Our target is a DUF6894 domain-containing protein from Mesorhizobium, or possibly one domain of it. Here is its sequence: MPKFRFEFIEGLLKPAIFADMADRDEAVRQAKLAAKEAMLDGIVGGADPTSWVAKVYDEAGYLVATLGFHDLIAGSENSEQSEEMEEPGVMRSG

The site combines a helical face with neighbouring strands, and we started with this 123-residue nanobody against it: QVQLQESGGGLVQAGGSLRLSCTTSGFTSGIKTESWFRQAPGEEREFVGAIIRIFDYTDYADSVKGRFTISRDNAKNTFYLQMNSLKTEDTAVYYCAATKRFFATSEEKYSYWGQGTQVTVSS

Folding the sequences together gives this model.
Amino acid sequence: MPKFRFEFIEGLLKPAIFADMADRDEAVRQAKLAAKEAMLDGIVGGADPTSWVAKVYDEAGYLVATLGFHDLIAGSENSEQSEEMEEPGVMRSG
Amino acid sequence: QVQLQESGGGLVQAGGSLRLSCTTSGFTSGIKTESWFRQAPGEEREFVGAIIRIFDYTDYADSVKGRFTISRDNAKNTFYLQMNSLKTEDTAVYYCAATKRFFATSEEKYSYWGQGTQVTVSS
């Protein structure tokens, strides 16, 4: 499985996180889930996550996605990088 | 519905090593972060370290960094705390915990807890 690199920038740059994932769509989906959750937690805790971003890089180092507050919280339902409605069965659960 | 079960606690000499295990069972869908906490008598429970299940990421408290390692065996639904170079200050009840949150170092963010296992480090 290809290895992806994730940067979750929450006002302070955190060390990069790596994971093996089936493809770039899965890597972006997981990054969206993680970043959205962090932003919602930040809001509940009184932080302002509007400047927070998540970046996804593929194994060759190419930037695959940049995910910001408007992409994740503001309800931007345009399907540019949000494909949760599409069944991901091509990647198999399990 | 998620159950956690620790094992591997015991008595060990200072400078020694010990490995704790935590087996997860039940409805584990959505668990994202698994961690270890510890509590010495009369102290608050403190974060030891965490692993995020789908990311290759571990985080550790400063007091254990370099000596403790968390790992996971997905086939066994088990994660581990390898404790090396143990000190008497590491004596505590160790708890495994799990959460549906991706990154959590404070105990209030954890929904599922084991019963605890005693680790005693003698000089």
């Amino acid at each position: 499985m290809p290895k992806f690199r994730f940067e979750f920038i929450e006002g302070l740059l955190k060390p990069a996180i790596f994971a093996d994932m089936a493809d770039r769509d899965e890597a972006v989906r997981q990054a969206k889930l993680a970043a959205k959750e962090a932003m919602l937690d930040g809001i509940v805790g009184g932080a302002d996550p509007t400047s927070w971003v998540a970046k996804v890089y593929d194994e060759a180092g190419y930037l695959v996605a940049t995910l910001g507050f408007h992409d994740l919280i503001a309800g931007s339902e345009n399907s540019e990088q949000s494909e949760e409605m599409e069944e991901p069965g091509v990647m198999r659960s399990g | 519905q998620v159950q956690l079960q620790e094992s591997g606690g015991g008595l060990v000499q200072a400078g020694g090593s010990l490995r704790l295990s935590c087996t997860t069972s039940g409805f584990t869908s959505g668990i994202k972060t698994e961690s270890w906490f510890r509590q010495a008598p009369g102290e608050e429970r403190e974060f030891v370290g965490a692993i995020i299940r789908i990311f290759d990421y571990t985080d550790y408290a400063d007091s254990v960094k370099g000596r403790f390692t968390i790992s996971r065996d997905n086939a066994k639904n088990t994660f581990y705390l390898q404790m090396n170079s143990l000190k008497t200050e590491d004596t505590a009840v160790y708890y495994c915990a799990a959460t549906k949150r991706f990154f959590a170092t404070s105990e209030e963010k954890y929904s599922y807890w084991g019963q605890g296992t005693q680790v005693t480090v003698s000089s």

On the target, the helical part carries Gln30, Ala31, Leu33, Ala34, Glu37 and Asp41, the strands supply Phe6, Phe8 and Ile17 through Asp20, and Met21 sits in a loop. Numbering runs sequentially along each chain, without an antibody scheme.

In the starting binder's CDR2, Ile54 touched target Gln30, while Phe55 nestled among target Phe6, Phe8, Ile17, Met21 and Ala34. Binder Asp56 met target Phe18, and binder Tyr57 leaned on target Ile17. From CDR3, Arg101 and Phe102 reached the helical face.

Every structure and outcome here came from computation, and none from experiment. Each mutant was compared with the best design up to that point, which I'll call the reference.

## Mutant 1: I54V

When I54V went into the binder, predicted affinity for the target held about level. Isoleucine at this CDR2 position had touched target Gln30. Valine, one carbon smaller, kept that contact and also met target Met21, while binder Arg101 stopped resting on target Glu37. The two branched, nonpolar side chains apparently served about equally, and the reference stayed as it was.

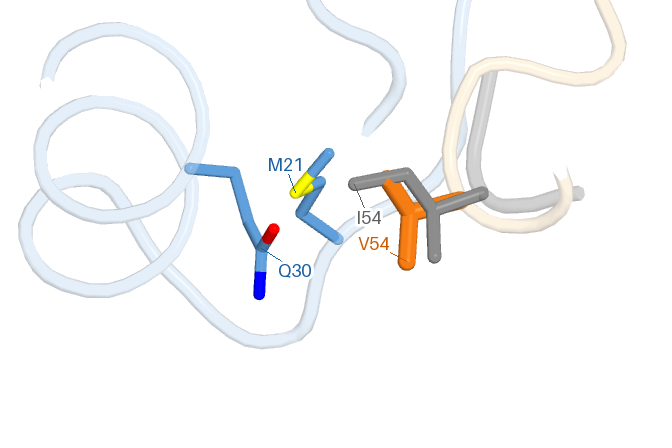
Here is I54V, with the old side chain in gray, the new one in orange, and target Met21 and Gln30 in blue. In every panel, a dashed line is a polar contact in that particular model; the text counts only contacts that most of the models share.

## Mutant 2: F55L

Edited by F55L, the binder was predicted to bind much less strongly. Phe55 had reached across a hydrophobic patch, from target Phe6, Phe8 and Ile17 to Met21 and Ala34, and with leucine no reliable complex emerged. Leucine is hydrophobic too, so the patch probably needed the size and flat shape of the ring.

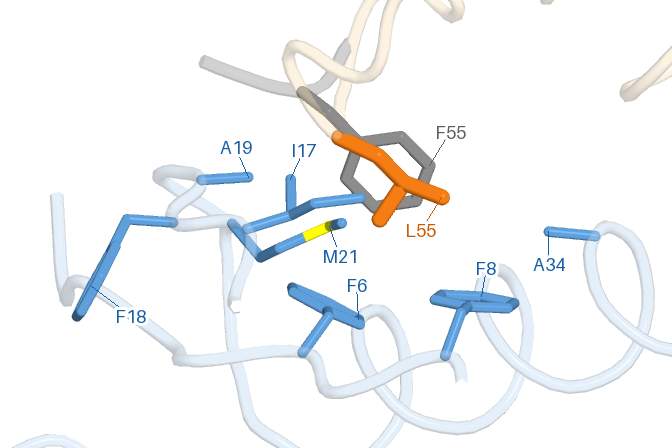
F55L is shown among target Phe6, Phe8, Ile17, Met21 and Ala34.

## Mutant 3: D56N

With mutant D56N, computed target binding was enhanced. Asp56 in CDR2 had lain against target Phe18, with a hydrogen bond between their backbones. Asparagine made no lasting contact, but its neighbour Phe55 picked up target Ala19. Perhaps dropping a negative charge suited this acidic target, or the loop settled differently. So a design could lose a hydrogen bond and still come out ahead, and D56N was carried into the new reference.

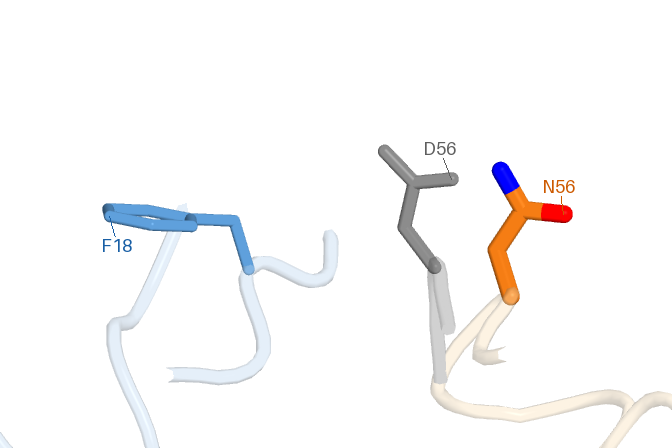
D56N appears beside target Phe18.

## Mutant 4: I54A+Y57V+R101N

When we put in I54A+Y57V+R101N, predicted affinity fell sharply. In the reference, binder Ile54 covered target Met21 and Gln30, and binder Tyr57 covered target Leu13 and Ile17. Arg101 in CDR3 lay along target Glu37 and formed a salt bridge with Asp41. The mutant could not be placed with confidence. Every replacement was shorter and a positive charge was gone, so any of these mutations could have contributed.

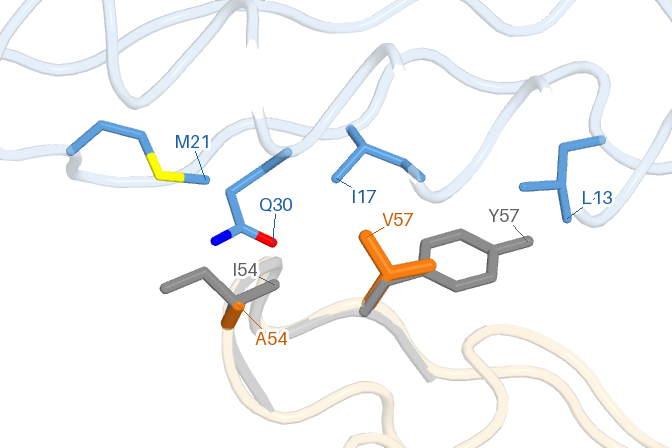
I54A and Y57V are laid onto the earlier pose, near target Leu13, Ile17, Met21 and Gln30.

## Mutant 5: I52T+I54P

With I52T+I54P in CDR2, the binder was expected to bind far more weakly. Ile52 had no steady contact, whereas Ile54 rested on target Met21 and Gln30, and the mutant found no convincing binding position. Proline restricts the backbone and removes its amide hydrogen, so it may have distorted the loop right beside binder Phe55, although this pair didn't isolate it.

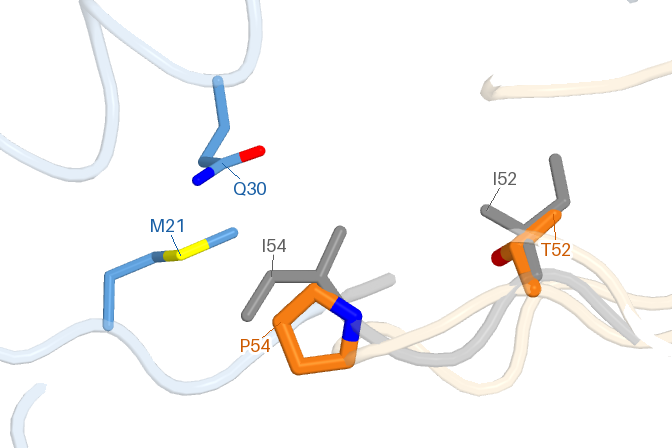
I54P and I52T are overlaid on the earlier pose, with target Met21 and Gln30.

## Mutant 6: Y57L+R101H+F102W

For mutant Y57L+R101H+F102W, modelled binding was greatly diminished. Phe102 in CDR3 had sat on target Leu33, Ala34 and Glu37, with a backbone hydrogen bond to that glutamate. Now the whole arrangement was uncertain. Tryptophan may have been too bulky against the helix, but the binder also lost its ring at 57, and histidine, short and mostly neutral, was unlikely to replace arginine's salt bridge.

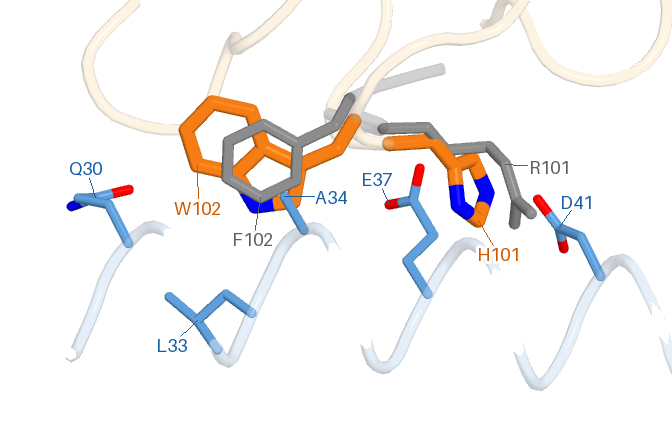
F102W and R101H are set on the earlier pose, facing target Gln30, Leu33, Ala34, Glu37 and Asp41.

## Mutant 7: R101N+F103H+K109R

Putting R101N+F103H+K109R into CDR3 lowered predicted affinity a great deal. Binder Arg101 and Lys109 had both formed salt bridges with target Asp41. Binder Phe103 had touched target Leu13, Ala34 and Ala38, with a backbone hydrogen bond to Glu37. No dependable complex remained to inspect. K109R kept its charge, so I would suspect the lost charge at 101 or the more polar ring at 103, without being able to separate them.

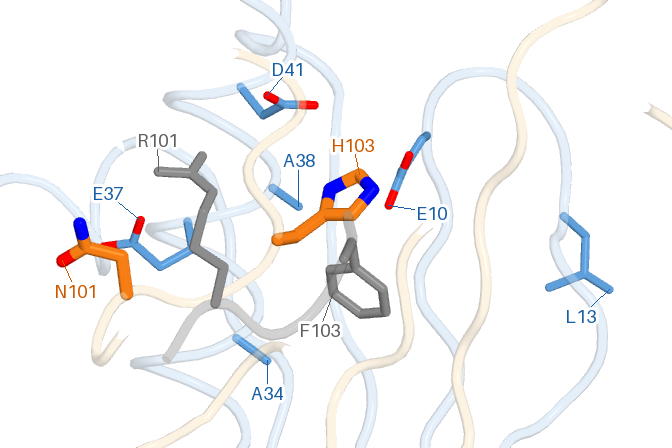
F103H and R101N are drawn with target Leu13, Ala34, Glu37, Ala38 and Asp41.

## Mutant 8: I54L+Y57F+R101K

Once edited by I54L+Y57F+R101K, the binder was predicted to hold the target much less tightly. The old residues had engaged target Met21 and Gln30, Leu13 and Ile17, and Glu37 and Asp41, respectively, and the new ones couldn't be located reliably. Notice that each mutation was conservative. The branching at 54, the hydroxyl at 57 or the reach of arginine's guanidinium group may have mattered beyond the general chemical class.

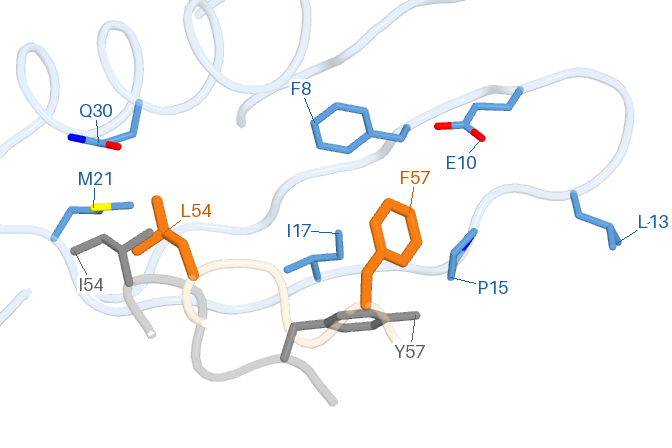
I54L and Y57F appear with nearby target residues, including Leu13, Ile17, Met21 and Gln30.

## Mutant 9: I54V+E107A

Mutant I54V+E107A showed enhanced binding in the prediction. Valine kept isoleucine's contacts with target Met21 and Gln30, and CDR3 position 107 had no stable contact before or after. Meanwhile, binder Phe103 gained target Phe8 and let go of Ala38. I54V alone had been neutral, which hints that removing the glutamate's negative charge helped, but that test came before D56N. Both mutations joined D56N in the reference.

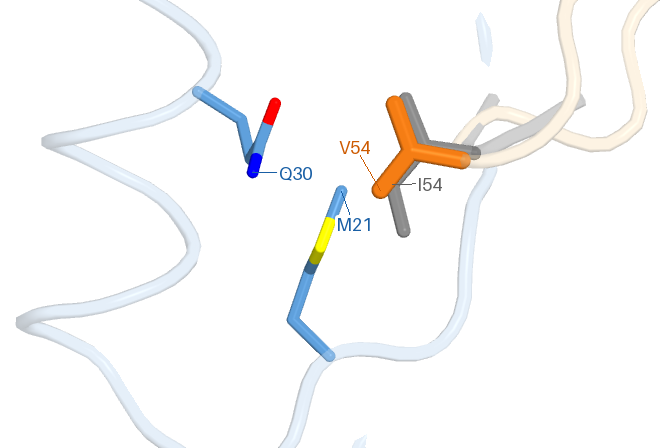
I54V is seen against target Met21 and Gln30.

## Mutant 10: F55E

When F55E was introduced, computed affinity dropped steeply. Binder Phe55 had been surrounded by target Phe6, Ile17, Ala19, Met21, Gln30 and Ala34, and glutamate gave no trustworthy complex. Burying a carboxylate in such a largely nonpolar patch would strip away its water with little in return, which probably compounded the loss of the ring.

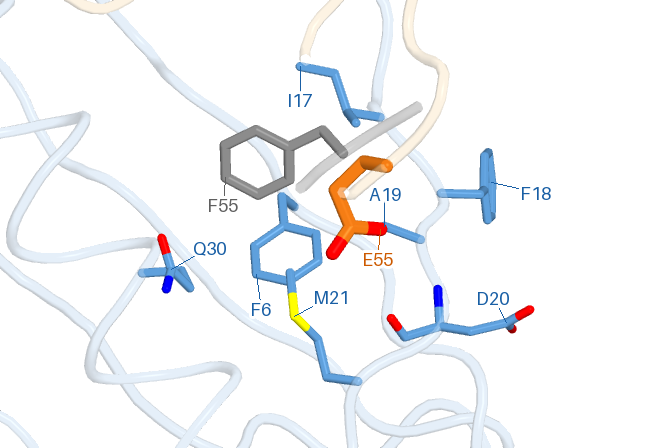
F55E is superimposed on the earlier pose, among target Phe6, Ile17, Ala19, Met21 and Gln30.

## Mutant 11: F55T+K100V+R101Y

Carrying F55T+K100V+R101Y, the binder was expected to bind far less strongly. Binder Lys100 had only grazed target Glu37, whereas Phe55 had filled the hydrophobic patch and Arg101 had paired with target Asp41. The mutant had no well-defined placement. A small threonine in that patch and an uncharged tyrosine facing the acid were both plausible causes.

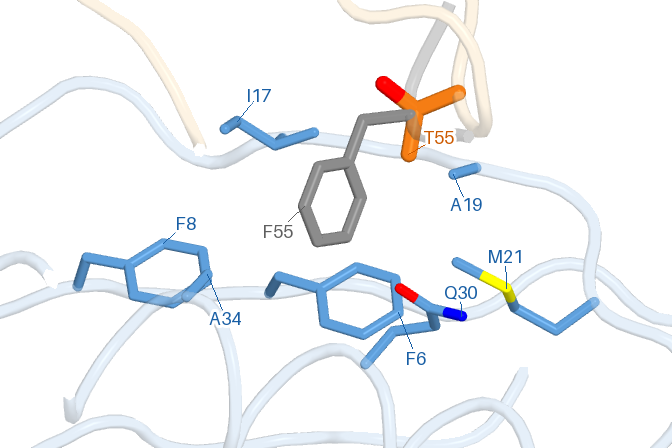
F55T is placed on the earlier pose, with target Phe6, Phe8, Ile17, Ala19, Met21, Gln30 and Ala34.

## Mutant 12: V54I+R101I+F102Y

In mutant V54I+R101I+F102Y, predicted binding was severely diminished, and the new contacts couldn't be established. V54I merely restored an earlier residue beside target Met21 and Gln30, so the CDR3 mutations seemed likelier causes. Isoleucine at 101 could not form the salt bridge to target Asp41, and tyrosine at 102 added a hydroxyl to a ring that had lain on nonpolar target Leu33 and Ala34.

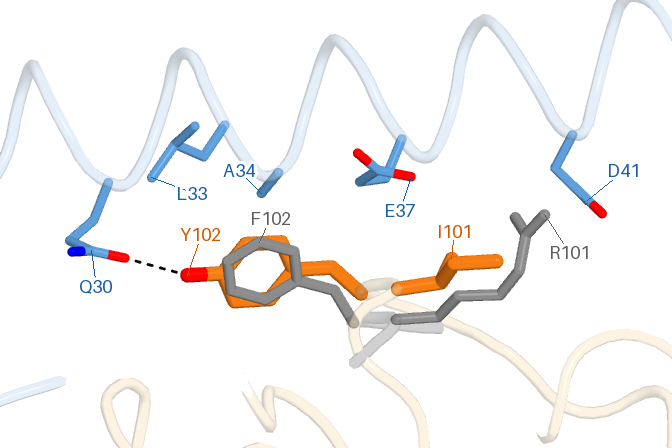
F102Y and R101I face target Gln30, Leu33, Ala34, Glu37 and Asp41.

## Mutant 13: V54E+R101S+F102Y

When V54E+R101S+F102Y went in, modelled affinity fell a long way, with no credible bound arrangement. Glutamate put a charge where binder Val54 had touched target Met21, and serine lacked arginine's length and charge for target Asp41. F102Y again came with the loss of Arg101, so we couldn't tell whether the target's helix would accept tyrosine on its own.

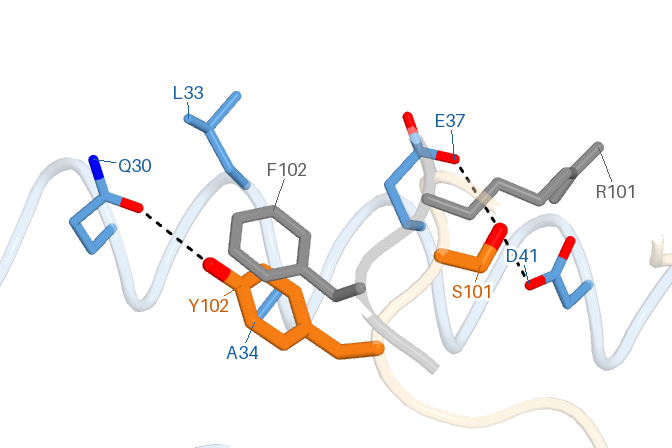
F102Y and R101S are shown by target Gln30, Leu33, Ala34, Glu37 and Asp41.

## Mutant 14: F55W+F102V

After F55W+F102V, the binder was predicted to bind much more weakly. Both phenylalanines had touched target Ala34, Phe55 from the hydrophobic patch and Phe102 from beside target Leu33 and Glu37. How the mutant would sit was unclear. Tryptophan may have crowded the patch, valine may have covered too little of the helix, or both.

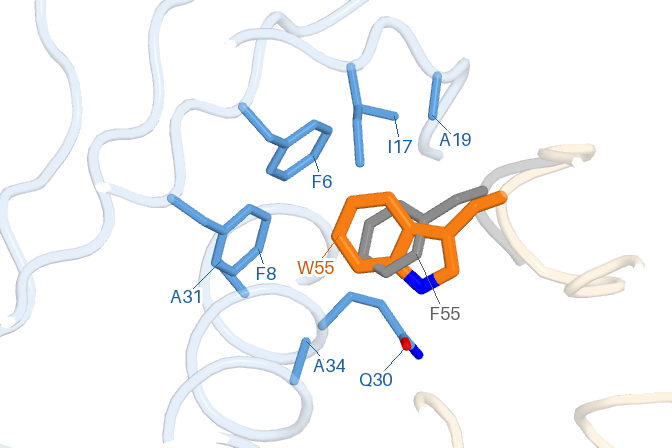
F55W is drawn among target Phe6, Phe8, Ile17, Ala19, Gln30, Ala31 and Ala34.

## Mutant 15: I52T+K100E+Y110F

With mutant I52T+K100E+Y110F, computed binding improved. Binder positions 52 in CDR2 and 110 in CDR3 made no steady contact either way, and Glu100 only brushed target Glu37, as lysine had. Binder Phe55 even lost target Ala19, and binder Phe103 lost target Ala34, so the contacts don't explain the gain. All three mutations entered the reference. That I52T was tolerated here also points toward proline as the trouble in mutant 5.

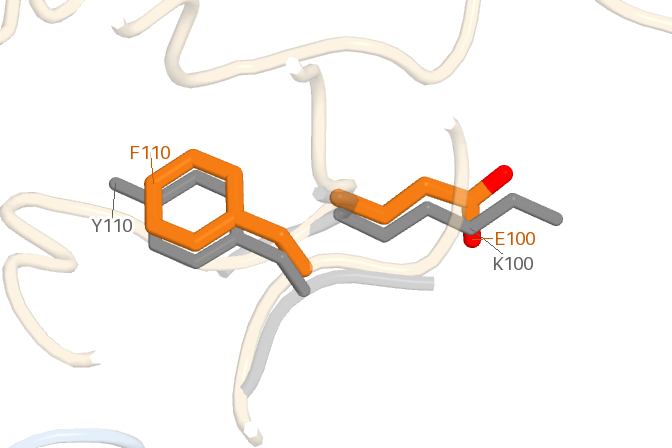
K100E and Y110F are shown, with no target residue close enough to draw.

## Mutant 16: G30D+S111D

When we added G30D+S111D, predicted affinity stayed about the same. Neither binder position, 30 in CDR1 or 111 in CDR3, had a persistent target contact before or after. The new aspartates presumably lay far enough from the target's acids to matter little, and the reference was unchanged.

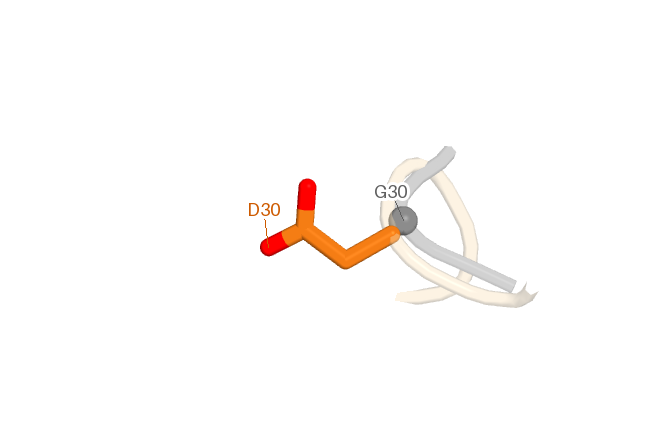
G30D appears with no target residue within drawing range.

## Mutant 17: Y57E+S106E

Edited by Y57E+S106E, the binder was expected to bind much less strongly. Glu57 still lay against target Ile17, as tyrosine had, and CDR3 position 106 remained without a steady partner. A contact can survive while its chemistry worsens, and glutamate was probably a poor substitute for a ring against isoleucine, although the added charge at 106 may have contributed.

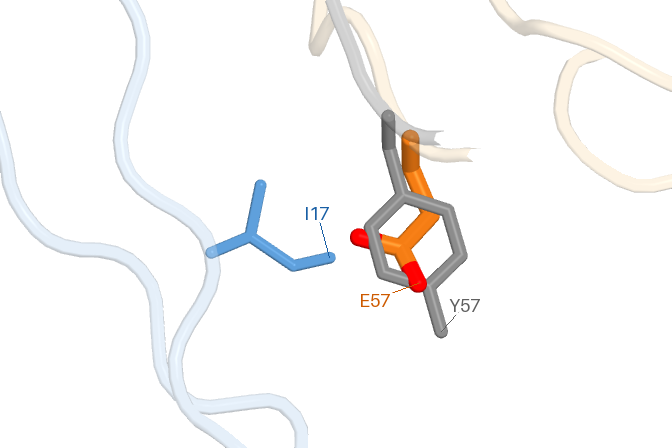
Y57E is shown next to target Ile17.

## Mutant 18: Y57E+S111D

For mutant Y57E+S111D, predicted binding was greatly diminished. Where binder Tyr57 had rested on target Ile17, glutamate now hardly reached it, and position 111 still had no lasting contact. S111D had been tolerated in mutant 16, and Y57E was shared with mutant 17, so replacing the tyrosine was the likely cause.

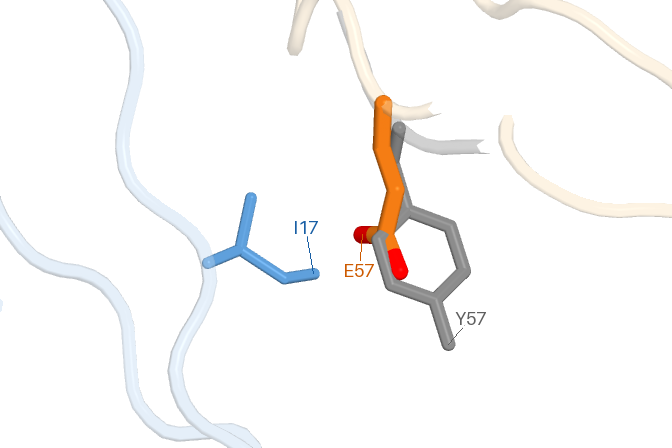
This mutant's Y57E is drawn with target Ile17.

## What the predictions favor

The best design overall was mutant 15, carrying I52T+I54V+D56N+K100E+E107A+Y110F. It was predicted to bind far better than the start, with moderate confidence in the modelled interface. Here is its sequence: QVQLQESGGGLVQAGGSLRLSCTTSGFTSGIKTESWFRQAPGEEREFVGAITRVFNYTDYADSVKGRFTISRDNAKNTFYLQMNSLKTEDTAVYYCAATERFFATSAEKFSYWGQGTQVTVSS

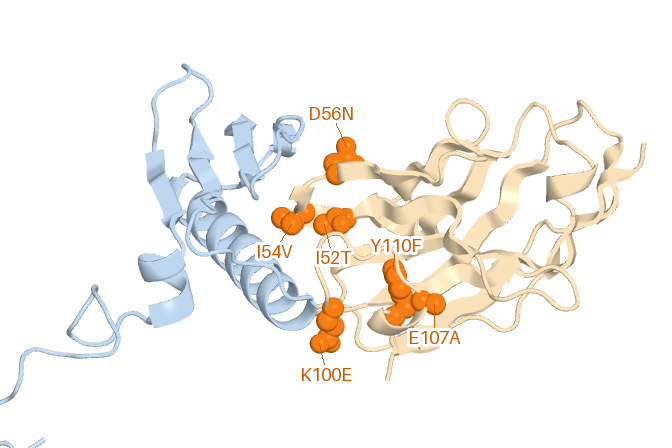
The whole final complex has the target in pale blue and the binder in pale orange, with side chains that differ from the start as orange spheres.

So what does this target want? At its hydrophobic patch, the predictions favor phenylalanine at binder position 55, where even leucine fared badly. They favor valine or isoleucine at 54, against target Met21 and Gln30, and tyrosine at 57, over target Ile17. In CDR3, they favor keeping Phe102 on the helix and Phe103, which ended up on target Ile17. Positive side chains meet the acids, with binder Arg101 bridging to target Glu37 and Asp41, and binder Lys109 to Asp41. Those CDR3 residues were changed only in combinations, so their individual roles are less certain, though every mutant lacking Arg101 did far worse.

The predicted gains came from mutants that kept this core and changed residues around it. The predictions argue against resizing the contact rings, putting proline at 54, giving up Arg101, or placing acidic side chains against the target's nonpolar surface.